# Minibinder variants against tRNA 2-thiouridine synthesizing protein A

The target was tRNA 2-thiouridine synthesizing protein A from Pseudomonadota.

Target sequence: MSDSILVDARGHRCPVPSLRLRKAMEGLAPGIRLTLLASDPMARIDVPYLMADLGGMVCAVEEQDGALRITVETGAVPTG

Starting binder: SPEKRKYAAMIAALDDLSDDQKEQLDVMVVFALAFLKDLRQAKKAGDKKRFADAADAMDEFLANMRELFGDQPVYKELVKEYKAIQ

Structure prediction before any mutation:
Amino acid sequence: MSDSILVDARGHRCPVPSLRLRKAMEGLAPGIRLTLLASDPMARIDVPYLMADLGGMVCAVEEQDGALRITVETGAVPTG
Amino acid sequence: SPEKRKYAAMIAALDDLSDDQKEQLDVMVVFALAFLKDLRQAKKAGDKKRFADAADAMDEFLANMRELFGDQPVYKELVKEYKAIQ
């Protein structure tokens, strides 16, 4: 697991999974990977929008055991 | 963006919400503005399928937002902007 920060938000509904992901991304250098665990299906829609706002990217979206596993990467252009 | 700053100011002015509630509302505004942008782009492009898909997503999002913040002026303003696109 190369430098992936785990953000566990299973059992929470929108906007909590995305809020936790955004807080975990604060202050990180570009190119840092984070993995969000979410059971709320809205995260599949919310997280791509969050990444566009923050200047990050969605690297993978996987579904396992009724939960979403979303891998994102911080970008060079911060929120603005 | 001027639109994002407008909503940030509205949220900051709310005296009866906790810091956690304001943070939740702030991130939900990010999503709502992204939905509105997609709807406007789809309408400008005349892309009826894209518009319908985005509207379905926005409807689902606003239903959830109404459960959490339905009495807040931020929610009411977002609904007003959504109706103006349609």

Every structure and binding outcome here was computed, and nothing was measured.

## Helix 2 and its neighbours

Here's what F31Y/L68S did to the starting binder: it lowered predicted affinity. Binder F31, on helix 2, had rested against target C14, S18, D46 and L50, while L68 on helix 3 grazed target C14 and P15. The candidate could not be placed reliably on the target. Both mutations added a hydroxyl, which is costly to bury without a partner, so either could have been responsible. The start remained the incumbent.

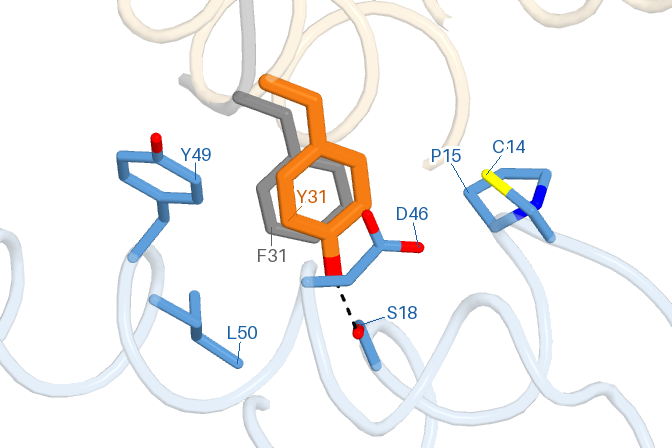
F31Y near target C14, S18, D46 and L50, with the old side chain gray, the new one orange and target residues blue. These views use one predicted model apiece and draw its polar contacts as dashes; a bond that most other predictions lack is treated as absent in the text.

F35I/E60L probably left the binder holding the target more tightly, as modelled, and this candidate became the incumbent. Binder F35 had leaned on target I45 and Y49, and the smaller I35 kept only Y49. On helix 3, E60 had sat against target M42, whereas L60 brushed M42 and I45.

Elsewhere, binder V27 reached target L19, and binder D38 settled against target Y49 and hydrogen-bonded to it. Removing a charge from beside a methionine may have helped, as may trimming the ring, but the two effects could not be separated.

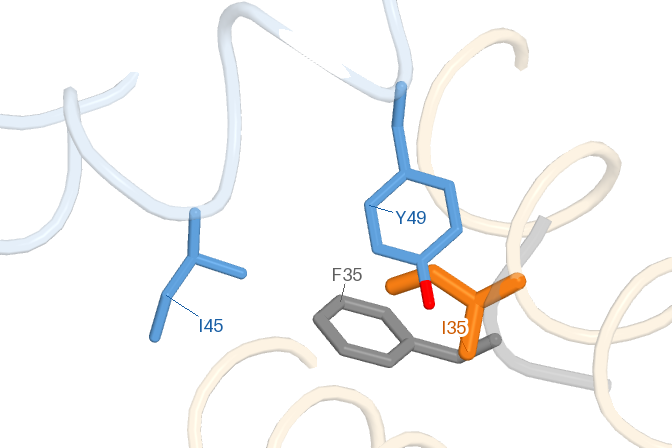
F35I beside target I45 and Y49.

Consider V30I/A54E, which was predicted to worsen binding greatly and was dropped. Binder V30 had lain against target D53, and binder A54 had skimmed target Y49. No dependable bound arrangement emerged afterwards. The glutamate might have been unwelcome near the target's acidic helix, or the isoleucine might have fitted poorly.

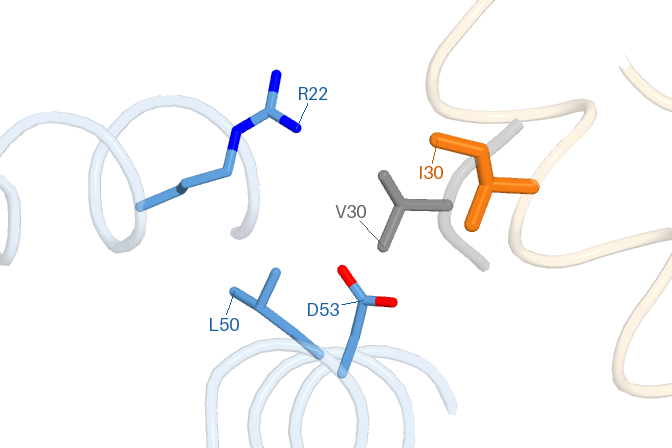
V30I among target R22, L50 and D53.

Here's what D26W/M28F did: it reduced computed affinity, so the incumbent stayed. Binder D26 had formed a salt bridge with target R22, which the tryptophan only grazed. Binder F28 kept methionine's contact with target P15 and added C14. A reasonable reading was that extra nonpolar contact did not repay the lost charge pair, although neither mutation was tried alone.

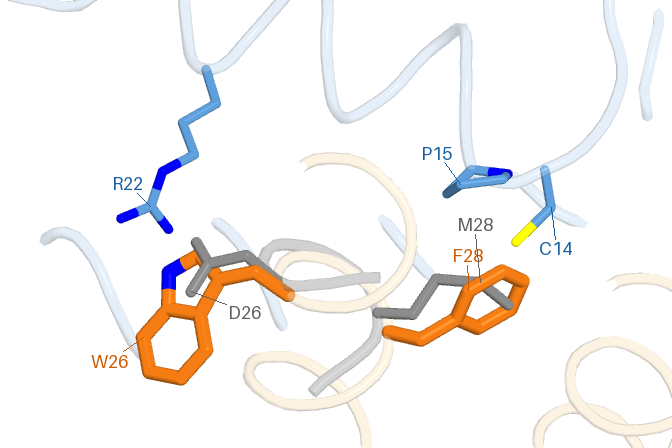
D26W/M28F with target C14, P15 and R22.

## The flanking helices and the patch around target Y49

S1L/K4H probably loosened the binder's predicted hold and was set aside. Binder S1 had no lasting contact with the target, but K4 on helix 1 had made a salt bridge to target D53. The candidate's placement was too uncertain to read, leaving the loss of that lysine as the likelier suspect.

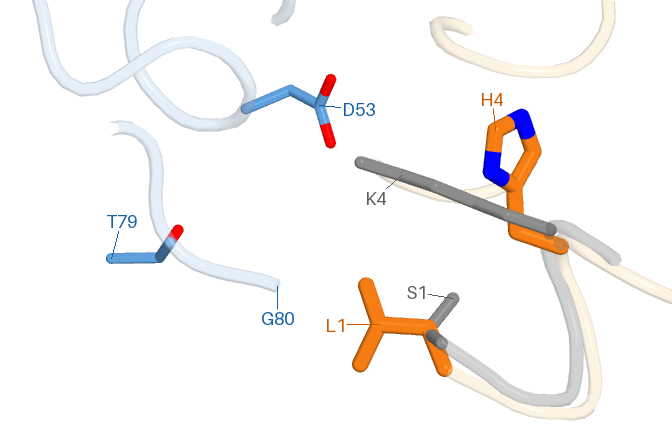
S1L/K4H laid onto the incumbent's pose, with target D53, T79 and G80.

Consider F61T, which improved predicted binding by a large margin and was carried forward. In the incumbent, binder F61 on helix 3 had made only glancing contact with target C14, M42 and D46. Threonine stayed lightly in touch with M42 and D46. Meanwhile binder V27 gained target S18, and binder F31 lost target L50.

This single mutation earned the credit, though such modest contact changes hardly explained the size of the effect. Perhaps a bulky ring that contributed little had kept helix 2 from seating well, and a small polar residue better suited the neighbourhood of target D46.

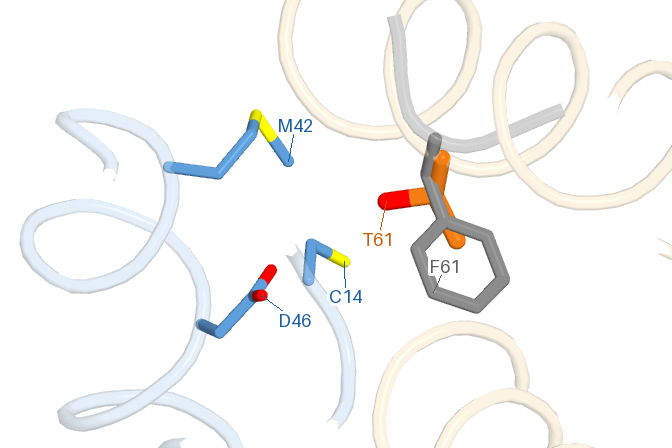
F61T facing target C14, M42 and D46.

Here's what A34L did to the new incumbent: it cut predicted affinity sharply, and alanine was kept. Binder A34 had sat against target Y49, and leucine touched both Y49 and D53. Binder F31 regained target L50, but binder V27 came away from target S18 and L19. The leucine seemed to shift helix 2, buying local contact at the expense of packing two turns away.

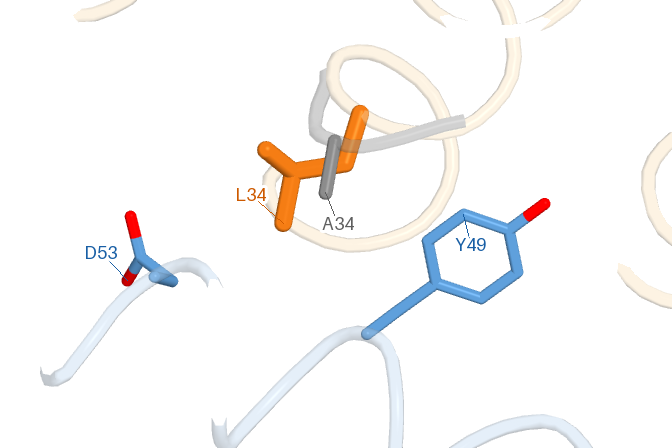
A34L next to target Y49 and D53.

E67L probably left the binder attached just as tightly, going by the prediction, and was not adopted. Binder E67 on helix 3 had only just reached target R13, and leucine found no consistent partner. The opposite charges had apparently contributed little at such a loose contact.

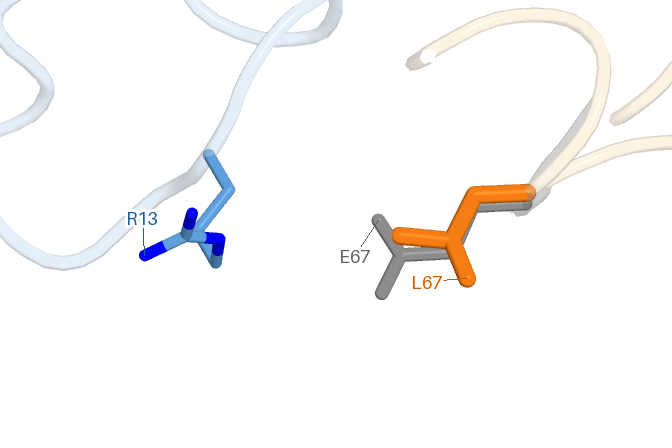
E67L near target R13.

Consider I35L/A57I, which weakened modelled binding and was discarded. Binder position 35 held target Y49 with either isomer. Binder A57 had brushed target I45 and Y49, and isoleucine pressed more firmly on I45.

Binder F31 also gained target C14, and binder N64 hydrogen-bonded to that cysteine's backbone. However, binder V27, D38 and L60 lost their packing against target L19, Y49 and M42, respectively. Added bulk on helix 3 may have tilted the interface, though the change of shape at position 35 could also have done so.

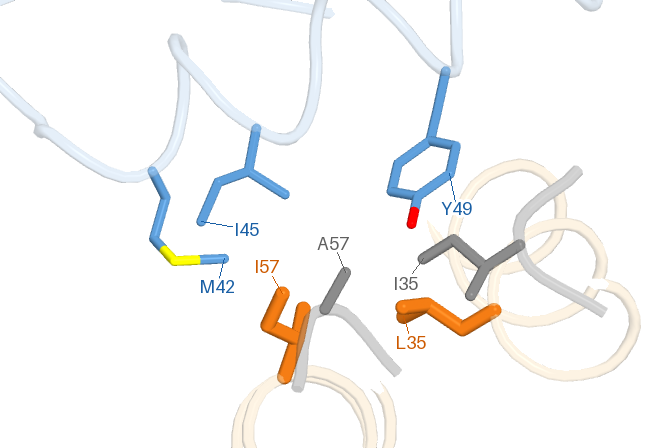
I35L/A57I with target M42, I45 and Y49.

Here's what K4T did on its own: it lowered expected affinity, so lysine stayed. The salt bridge from binder K4 to target D53 disappeared, and the short, neutral threonine made no stable contact in its place. This was cleaner evidence than S1L/K4H that a long, positive side chain on helix 1 mattered.

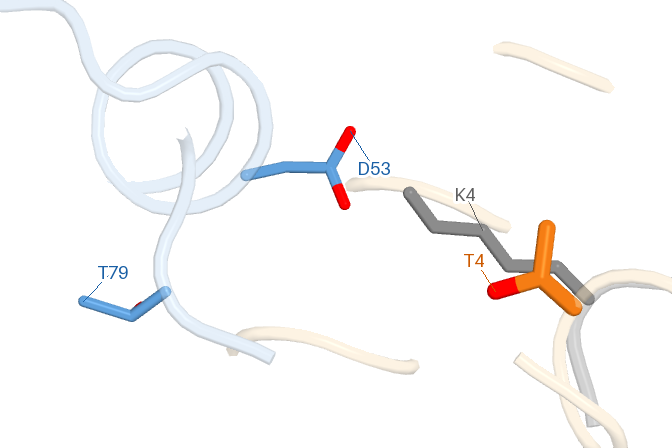
K4T beside target D53 and T79.

## Along the target helix from D46 to D53

S18D/F31I probably tightened binding, according to the prediction, and this candidate took over as the incumbent. Binder position 18 lay in a loop and had no regular target contact as either serine or aspartate. Binder F31 had by now been lying against target P15, S18 and D46, whereas I31 touched D46 and recovered L50.

A compact, branched side chain may have fitted this spot better than a flat ring. That made F31I the more obvious contributor, but an effect of S18D on the loop or the overall charge could not be excluded.

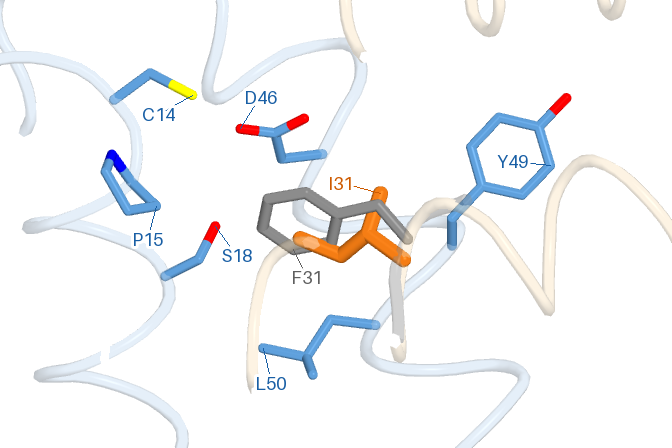
F31I among target P15, S18, D46 and L50.

Consider A34R, which left predicted binding about where it was and was not kept. The binder's arginine retained alanine's contact with target Y49, lay along target A52 and D53, hydrogen-bonded to the A52 backbone and formed a salt bridge with D53. Those gains may have been offset by the cost of ordering and desolvating a long, charged side chain.

Size alone therefore did not explain A34L. Arginine can bend aside more easily than leucine, although the two were also tried with different residues at binder position 31.

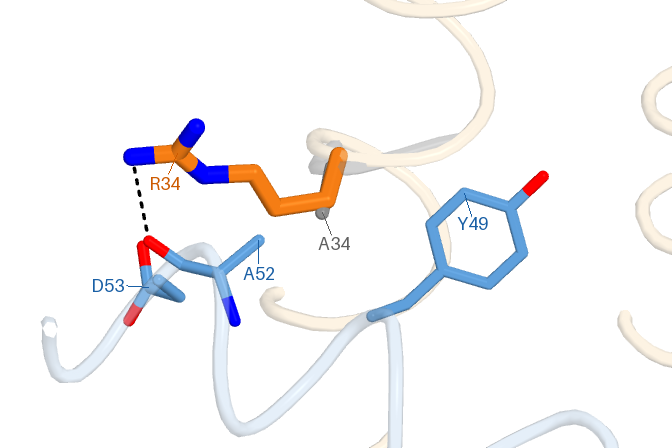
A34R with target Y49, A52 and D53.

Here's what V30T/Y75E did: it kept computed affinity roughly unchanged, and the incumbent stood. Binder T30, similar in shape to valine, stayed against target D53 and added a hydrogen bond to target R22. Binder position 75 on helix 4 had no persistent target contact before or after. The new hydrogen bond may simply have replaced one to water.

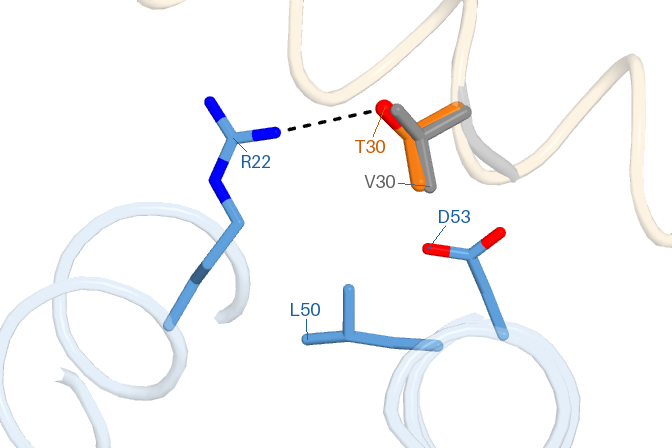
V30T near target R22, L50 and D53.

## The target loop from R13 to P15

N64L/L68I probably left the modelled grip as tight as before, and neither mutation was retained. Binder N64 had skimmed target C14 and M42, and leucine made fuller contact with both. Binder position 68 stayed at the fringe of target C14 and P15. Leucine was a sensible chemical match for those sulfur-containing side chains, and the contacts did not reveal why it brought no gain.

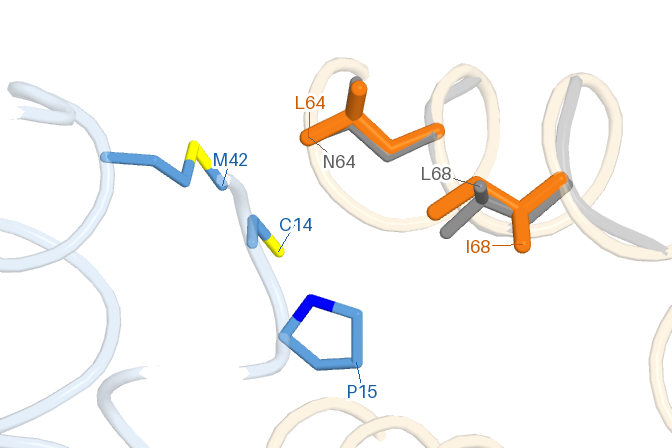
N64L/L68I beside target C14, P15 and M42.

Consider Q24E/E67K, which had little effect on predicted binding and did not displace the incumbent. Binder E24 rested on target P15 as glutamine had, consistent with their similar shapes. Binder E67 had no steady partner at this stage, and K67 put a positive charge near target R13. Water may have screened that repulsion at the edge of the interface.

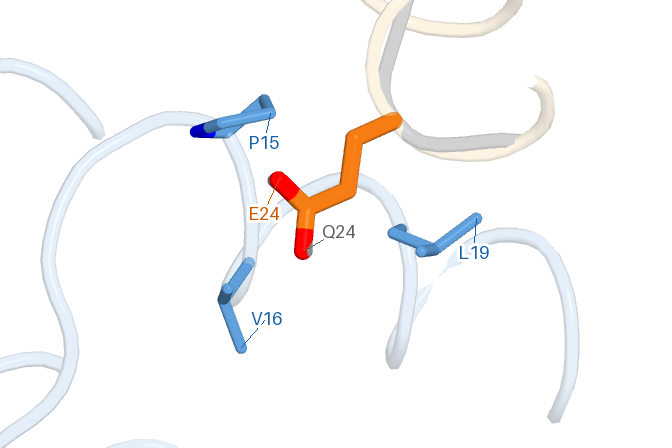
Q24E with target P15, V16 and L19.

Here's what L68F did: it held expected affinity about level, so leucine remained. Binder L68 had lightly touched target C14 and P15, while phenylalanine lay against target R13. Aromatic rings can pair well with arginine, but trading one peripheral contact for another appeared to be worth little here.

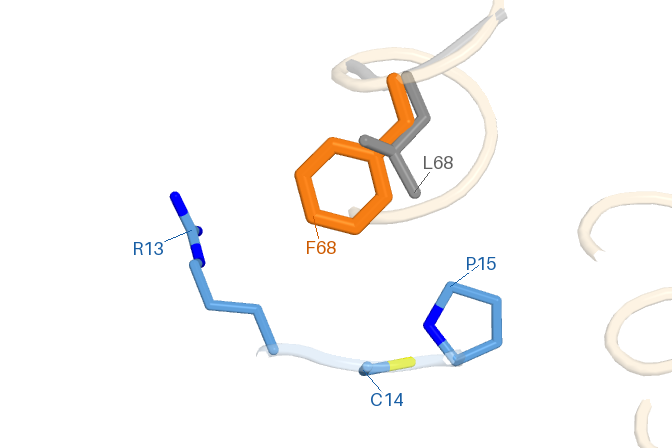
L68F near target R13, C14 and P15.

## The central face of helix 2

V30R/A54S probably left binding just as tight in the model, and was not carried forward. Binder R30 kept valine's contact with target D53 and added a salt bridge to it, but also approached the positive target R22. Binder S54 turned alanine's faint touch on target Y49 into a hydrogen bond, and binder A57 closed onto that ring.

Attraction and repulsion may have cancelled. Since binder position 30 had now accepted both threonine and arginine, A54E looked the likelier cause of the V30I/A54E result, though that remained unproven.

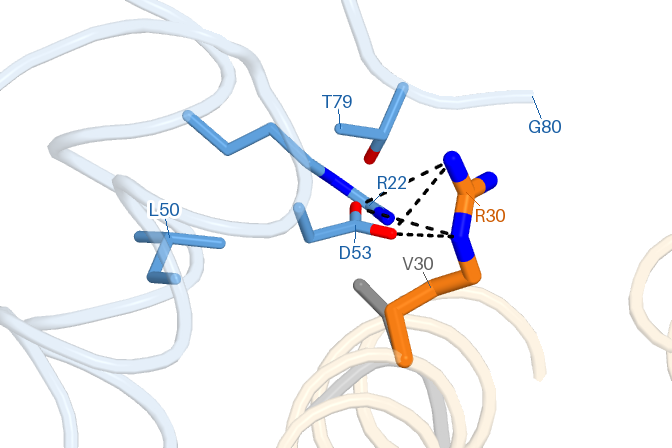
V30R among target R22, L50 and D53.

Consider V27I/K37L, which left computed binding essentially alone and the incumbent in place. Binder I27 touched target P15, S18, L19 and R22, as valine had, and extended to L50. At the same time binder I31 lost target L50, so the contact seemed merely to change hands. Binder position 37 had no sustained target contact with either side chain.

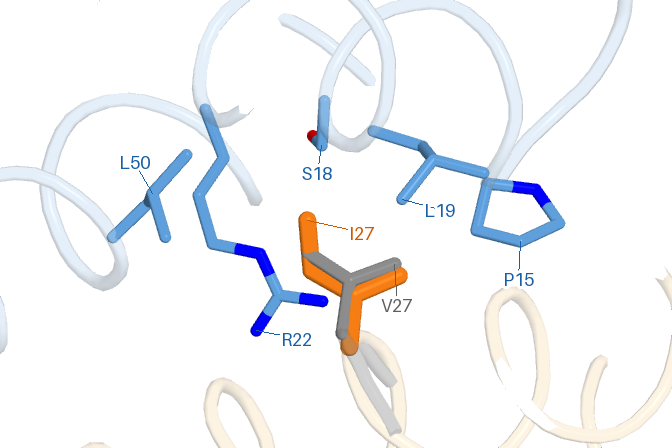
V27I with target P15, S18, L19, R22 and L50.

Here's what I31H/I35E did: it lowered predicted affinity steeply, and the candidate was rejected. Binder I31 had sat against target D46 and L50, and binder I35 against target Y49. With both replaced, no trustworthy complex was predicted. Putting polar and charged groups into the middle of the nonpolar face presumably made it expensive to bury, and the glutamate may also have been repelled by target D46.

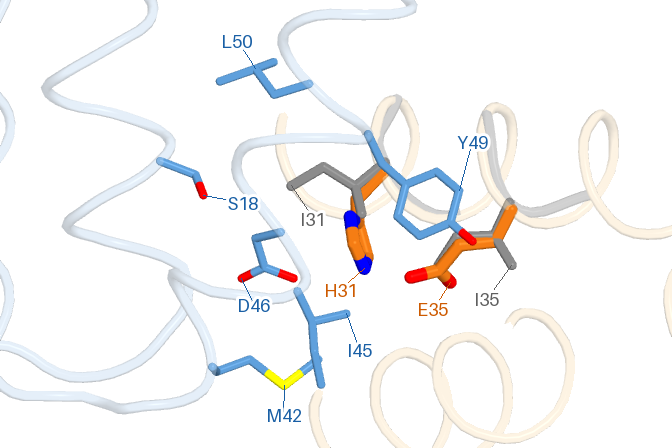
I31H/I35E laid onto the incumbent's pose, with target I45, D46, Y49 and L50.

## The whole interface

The best design overall carried S18D/F31I/F35I/E60L/F61T. It was predicted to bind far better than the start, and its interface was modelled with confidence.

Final binder: SPEKRKYAAMIAALDDLDDDQKEQLDVMVVIALAILKDLRQAKKAGDKKRFADAADAMDLTLANMRELFGDQPVYKELVKEYKAIQ

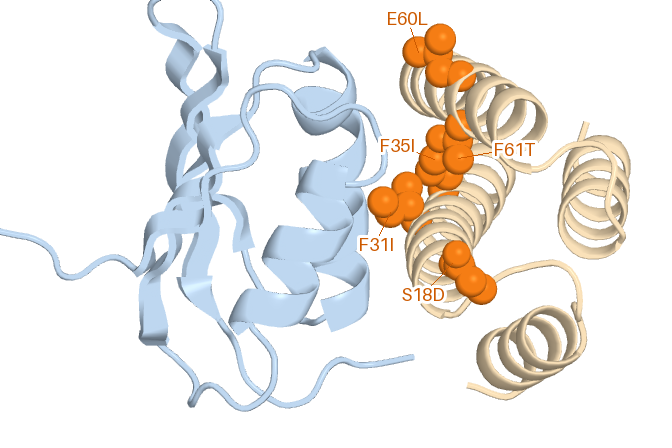
The final complex, with the target pale blue, the binder pale orange and the side chains that differ from the start as orange spheres.

The predictions favored compact nonpolar side chains along binder helix 2. V27 sat against target P15, S18, L19 and R22, I31 against target D46 and L50, and A34 and I35 against target Y49, to which binder D38 added a hydrogen bond. Binder Q24 and M28 covered target P15. On helix 3, the preferred combination was leucine at 60 against target M42 and a small threonine at 61, the only improvement traced to a single mutation.

Around that core, the models favored complementary charges, pairing binder K4 with target D53, binder D26 with target R22, and binder E23 with target K23. The evidence was direct for K4 and suggestive for D26, while E23 was never varied.

The changes predicted to be worth avoiding were leucine at binder position 34, a return to phenylalanine at 61, loss of the lysine at 4, and polar replacements at 31 and 35 together. Glutamate at 54 and isoleucine at 57 were also suspect, though each was tried only in a pair. Extra hydrogen bonds and rim contacts generally bought nothing, and the predictions appeared to reward keeping helix 2 well seated along its length.